Interviewer: The target is a UspA domain-containing protein from Olavius sp. associated proteobacterium Delta 1.

Target sequence: MFNRILVALKFGPASLHALKKALELARVSDADLHIFHAQDYTFQETDENDPEFVEIKKKTEIYYADEIEPLLGSLANVTFKSQPADPALHICKLAHMLPADLIVLGCHQLAEKISMGRLDYVGVTILEKAPCPVMLVPFNDR

Starting nanobody, numbered sequentially along the chain: EVQLVESGGGVVQPGGSLRLSCVASRIHYNLDMMAWYRQTPGNQRDWLATIISGDIAVYADSVKGRFTVSRDNAKNTVYLQMNSLRPEDTALYYCRDSNKNYWGQGTLVTVSS

Folding the sequences together gives this model.
Amino acid sequence: MFNRILVALKFGPASLHALKKALELARVSDADLHIFHAQDYTFQETDENDPEFVEIKKKTEIYYADEIEPLLGSLANVTFKSQPADPALHICKLAHMLPADLIVLGCHQLAEKISMGRLDYVGVTILEKAPCPVMLVPFNDR
Amino acid sequence: EVQLVESGGGVVQPGGSLRLSCVASRIHYNLDMMAWYRQTPGNQRDWLATIISGDIAVYADSVKGRFTVSRDNAKNTVYLQMNSLRPEDTALYYCRDSNKNYWGQGTLVTVSS
Repeated sequence: MFNRILVALKFGPASLHALKKALELARVSDADLHIFHAQDYTFQETDENDPEFVEIKKKTEIYYADEIEPLLGSLANVTFKSQPADPALHICKLAHMLPADLIVLGCHQLAEKISMGRLDYVGVTILEKAPCPVMLVPFNDR
Repeated sequence: EVQLVESGGGVVQPGGSLRLSCVASRIHYNLDMMAWYRQTPGNQRDWLATIISGDIAVYADSVKGRFTVSRDNAKNTVYLQMNSLRPEDTALYYCRDSNKNYWGQGTLVTVSS
């Protein structure tokens, strides 16, 4: 069904839920799974010794080891990349370059305030610019 | 047109505690990558803490174990709980939206015996 699935990952339970669904789909389809985590794009020009950037890199490595790596199991073709980037732009570039035949993202039900939609600006931009199908995975923490 | 407004600063004795607030003026504001900084006269702003996503945060070594960031999405507010305050924590405290490089006006904290 799918050969190359791209997951847009943020820290938090909604995005982990979306990742779990993508993993299920990758196993059934025998697909490659690519996981991308966008760090704040302003770090592209930041000194590697900047204390905020150092701590964020450490936290990202710990999060991967604790929360993501255990989920991957024996799936052979998984990549994880975390780098400074504009999330929407970079996801769409990756989807074009791989190429991806599916993008997976979480749908935000975590907002405390009533809004007109479930998606933030990043999600809307990905839907508008994606070169392939996009799967939205809702998360209801209540 | 977002404004970030810090509050909660004041005078406190060494060992005391304060809770700072940073309120964003726009409804449904994304509080990811909200950070706290402080500045003493004649020095650069020092990074203290950043709330990355959800409740996940990182801290500068100088404040680990004493300061905690948190947020309330319903109130568009980020908090800095400061415990075990020391005279060297005396500074003007700023919140920042790192994604958009917006800064608040600052709130003064004075720790004096």

Every structure and binding outcome here is computed rather than measured. What does T50H/S53T do?

Designer: Predicted binding is greatly reduced. In the starting CDR2, Thr50 hydrogen bonds to target Glu52, while Ser53 rests against target Phe11 and bonds to its backbone. The mutant cannot be placed reliably on the target. Both replacements are bulkier and may disturb those bonds, but this design cannot separate their effects.

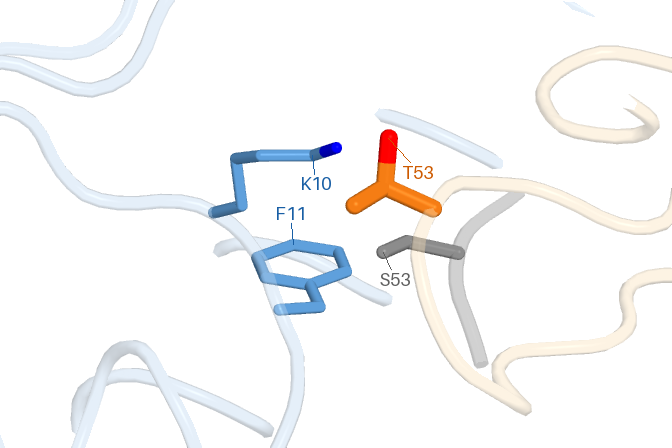
S53T, overlaid on the earlier pose near target Lys10 and Phe11, with the old side chain gray, the new one orange and target residues blue. Each close-up shows one of several predicted models, with close polar atoms joined by dashes; some don't hold up in repeat predictions, and the text doesn't count them.

Interviewer: What about T50N alone?

Designer: It is strongly disfavored by the calculation, again with no dependable pose. Asparagine can form hydrogen bonds, but its different reach and shape may keep it from replacing the threonine hydroxyl at target Glu52.

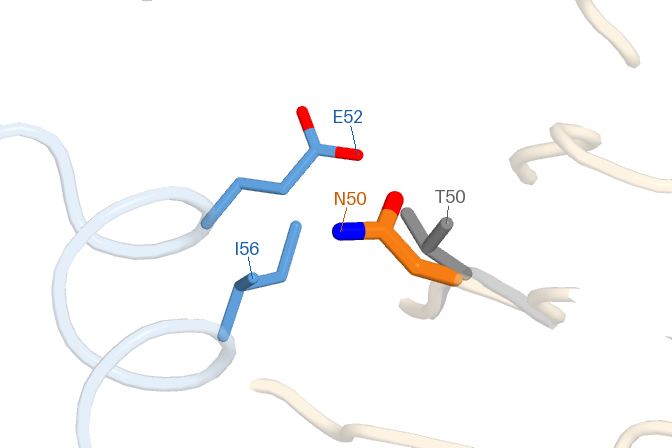
T50N, overlaid on the earlier pose beside target Glu52 and Ile56.

Interviewer: And V58S, also in CDR2?

Designer: This is expected to reduce affinity sharply. Binder Val58 lies against Glu55, Ile56 and Lys59 on a target helix. With serine, the binding mode becomes uncertain, probably because a small polar side chain covers that isoleucine and the neighboring carbon chains poorly.

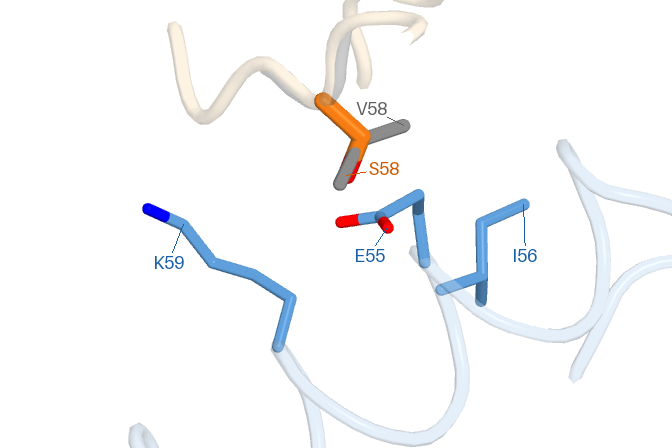
V58S, superimposed on the earlier pose with target Glu55, Ile56 and Lys59.

Interviewer: How does I56V/N99R fare?

Designer: Predicted binding is improved, and this becomes the reference. Binder Val56 keeps the isoleucine's contacts with target Phe11, Lys59 and Tyr63. In CDR3, Asn99's backbone hydrogen bond to target Tyr41 gives way to an arginine that only grazes target Asp40. Binder Ile52 also loses contact with target Lys59. These contacts do not explain the gain, and neither mutation can take sole credit.

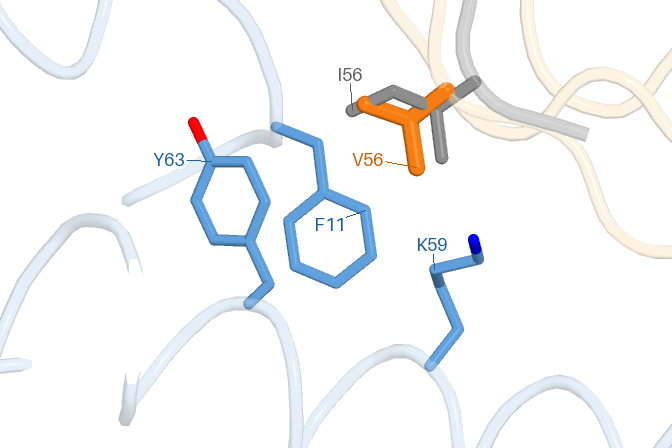
I56V with target Phe11, Lys59 and Tyr63.

Interviewer: What happens with V56F/R99Y at those same positions?

Designer: The predicted effect is strongly negative. Binder Phe56 meets the same residues as valine, Tyr99 lies against target Asp40 and Pro87, and binder Ile52 regains target Lys59. The rings may fit awkwardly, but the contacts show no clear cause. Touching more of the target does not guarantee a better prediction.

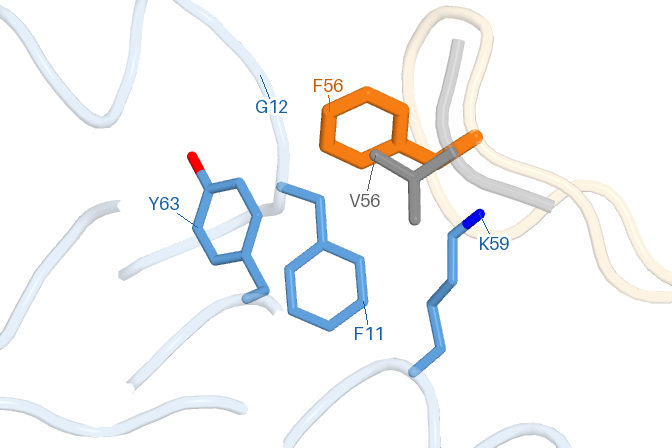
V56F among target Phe11, Gly12, Lys59 and Tyr63.

Interviewer: What does H28Y do in CDR1?

Designer: Predicted binding is essentially unchanged. Either ring leans on target Lys113, so they appear to do the same job. The reference keeps His28.

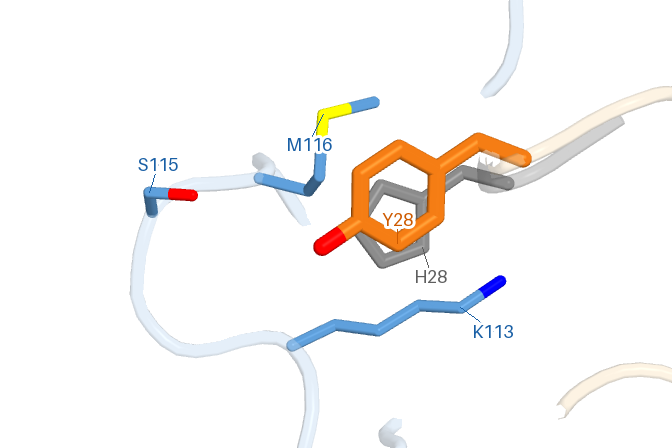
H28Y near target Lys113, Ser115 and Met116.

Interviewer: And S53G/R99H?

Designer: The calculation is about neutral, so neither is kept. Binder Gly53 loses serine's hydrogen bond to target Phe11 and most of its packing, and the salt bridge from binder Asp32 to target Lys10 disappears. Meanwhile, binder His99 hydrogen bonds to target Asp40, and binder Ile52 regains target Lys59. The gains and losses may cancel.

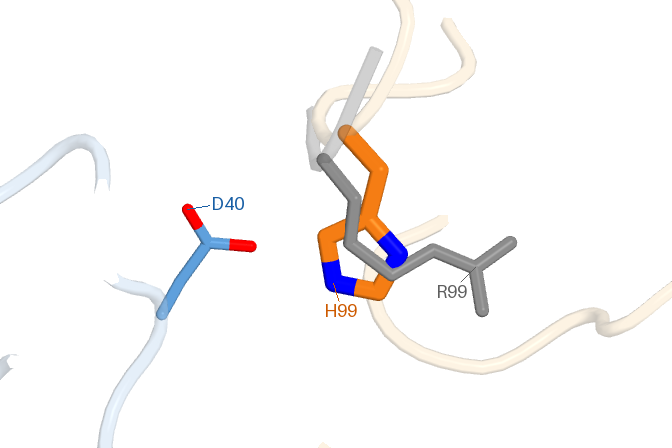
R99H beside target Asp40.

Interviewer: How about N30H in CDR1?

Designer: Expected affinity stays about the same. Histidine makes fuller contact with target Asp120, which asparagine only brushes, but that contact seems to add little. Binder Asn30 stays.

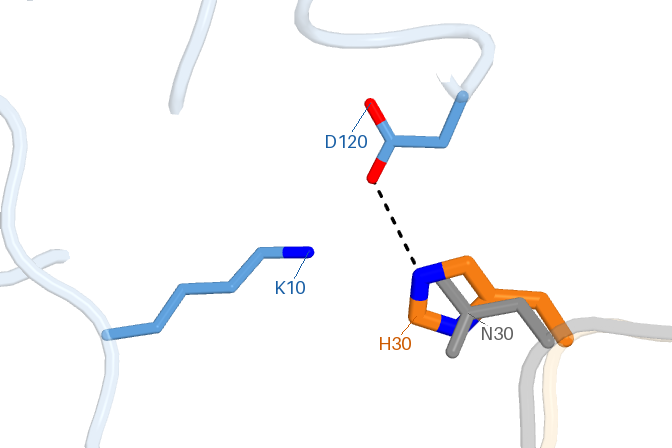
N30H with target Lys10 and Asp120.

Interviewer: What comes of V56L/Y59F?

Designer: Predicted binding is reduced. Binder Leu56 keeps target Phe11 and Lys59 but loses Tyr63, while binder residue 59 only skims target Glu55 with either ring. Valine and isoleucine both branch close to the backbone, a shape that may suit binder position 56, though the lost tyrosine hydroxyl could also matter.

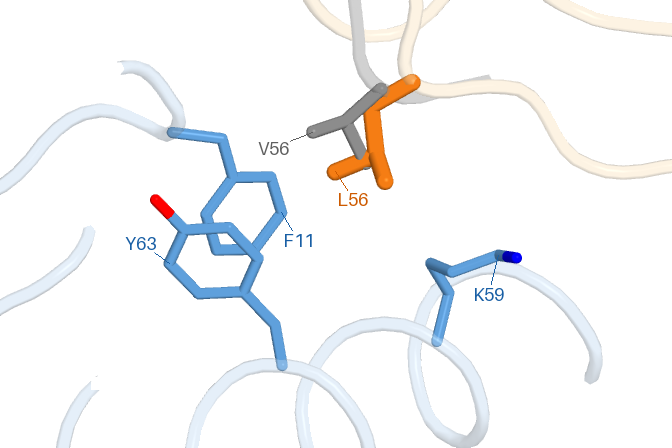
V56L with target Phe11, Lys59 and Tyr63.

Interviewer: What does S53M do?

Designer: It is disfavored by the calculation. Methionine still touches target Lys10 and Phe11 but lacks serine's hydrogen bond to the Phe11 backbone. Binder Asp32 also loses its salt bridge to target Lys10, and binder Val56 parts from target Tyr63, suggesting that the longer side chain displaces its neighbors.

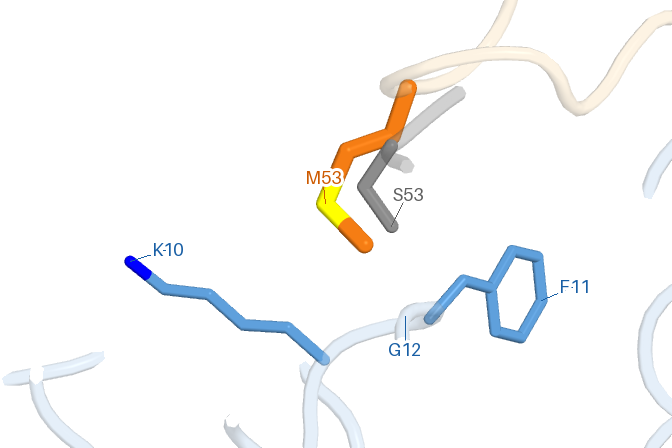
S53M beside target Lys10, Phe11 and Gly12.

Interviewer: And S53L?

Designer: Predicted binding is greatly reduced. The losses seen with methionine recur, and binder Val56 loses target Phe11 too. Since glycine is tolerated in its paired design without the hydrogen bond, bulk is the likelier problem. Branched leucine may be harder to accommodate against this target loop than flexible methionine.

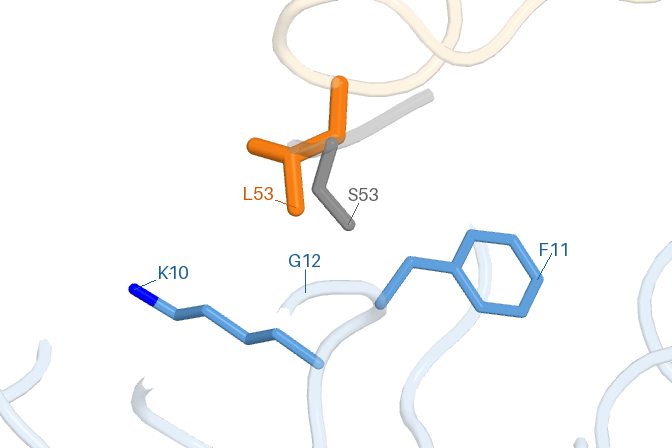
S53L beside target Lys10, Phe11 and Gly12.

Interviewer: How does M33V in CDR1 compare?

Designer: The predicted effect is negative. Methionine contacts target Asp40 and Ile56, whereas valine contacts Asp40 and Phe43. Binder Arg99 gains a salt bridge to target Asp40 and contact with Thr42, but the binder loses the Asp32 salt bridge, the Ser53 hydrogen bond and Ile52's packing against target Ile56. Valine may be too short to span this site.

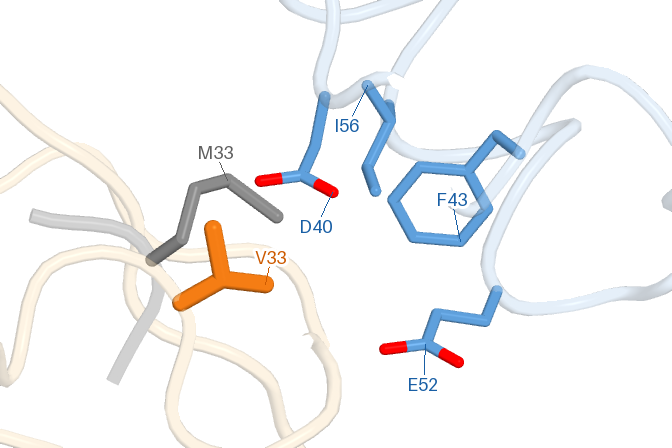
M33V among target Asp40, Phe43, Glu52 and Ile56.

Interviewer: What about S98R in CDR3?

Designer: It is expected to enhance affinity and joins the reference. Serine scarcely reaches target Asp40, Thr42 and Glu52. Arginine forms a salt bridge with Glu52, hydrogen bonds to Thr42 and lies against target Phe43, while binder Arg99 pairs with target Asp40. A long, positive side chain plausibly suits this acidic patch enough to outweigh losing the binder's Asp32 salt bridge, Ser53 hydrogen bond and Val56 contact with target Tyr63.

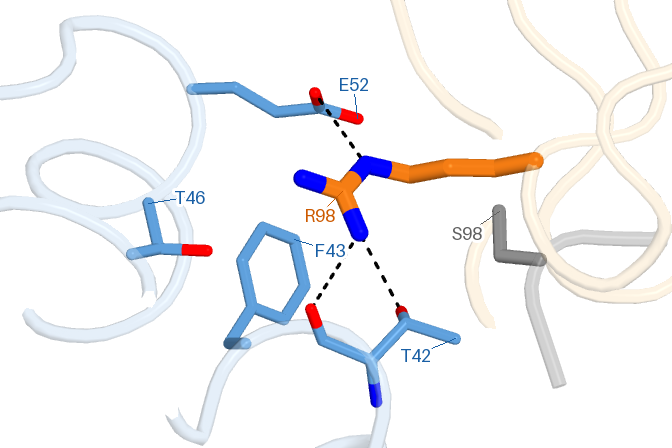
S98R with target Thr42, Phe43, Thr46 and Glu52.

Interviewer: And R98Y at that position?

Designer: The calculation strongly disfavors it and gives no trustworthy pose. Tyrosine cannot make the salt bridge to target Glu52. Neither can the tolerated serine, however, so the rigid ring probably also fits badly. Binder Arg98 stays.

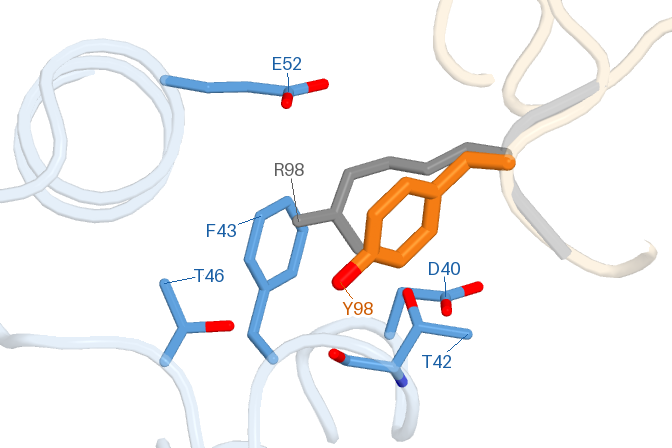
R98Y, overlaid on the earlier pose near target Asp40, Thr42, Phe43 and Glu52.

Interviewer: What does M33W do?

Designer: Predicted binding is improved, and the mutation is kept. In this reference, methionine touches target Asp40 and Phe43; tryptophan adds Gln39 and Ile56. Binder Asp32 recovers its salt bridge with target Lys10, which binder Ser53 also touches again, and framework Trp47 gains a hydrogen bond to target Glu52. Binder Arg99 loses its salt bridge. The broad ring seems to fill space that methionine only partly occupies, consistent with the poorer result for valine.

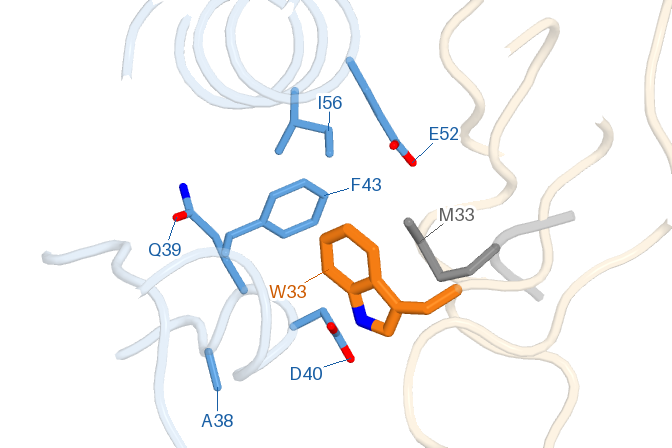
M33W among target Gln39, Asp40, Phe43 and Ile56.

Interviewer: Which design is best overall?

Designer: The one carrying M33W/I56V/S98R/N99R, whose predicted binding is greatly improved over the start, with a confidently modelled interface.

Its sequence is: EVQLVESGGGVVQPGGSLRLSCVASRIHYNLDWMAWYRQTPGNQRDWLATIISGDVAVYADSVKGRFTVSRDNAKNTVYLQMNSLRPEDTALYYCRDRRKNYWGQGTLVTVSS

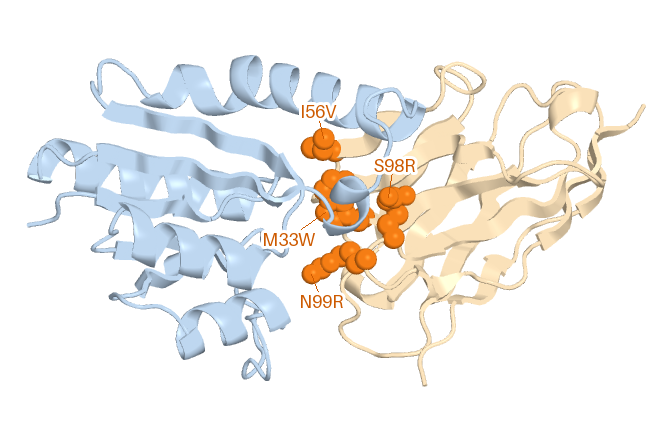
The whole final complex, with the target pale blue, the binder pale orange and the mutated side chains as orange spheres.

Interviewer: What does this target want from a binder?

Designer: The predictions favor a large hydrophobic residue at binder position 33, with tryptophan spanning target Gln39, Asp40, Phe43 and Ile56. They also favor arginine at 98, which in the final model pairs with both target Asp40 and Glu52. Binder Thr50 and Trp47 hydrogen bond to that same glutamate.

In CDR2, Ile52, Val56 and Val58 provide compact nonpolar cover for target Phe11 and the adjacent helix, while small Ser53 fits against the Phe11 backbone. Binder Asp32 and Lys64 add salt bridges to target Lys10 and Glu55, though neither is tested by mutation.

On the binder, the predictions argue against bulk at 53, replacing Thr50 with asparagine, serine at 58, valine at 33 and tyrosine at 98. Leucine or phenylalanine at 56 also deserves caution, although each appears only alongside another mutation.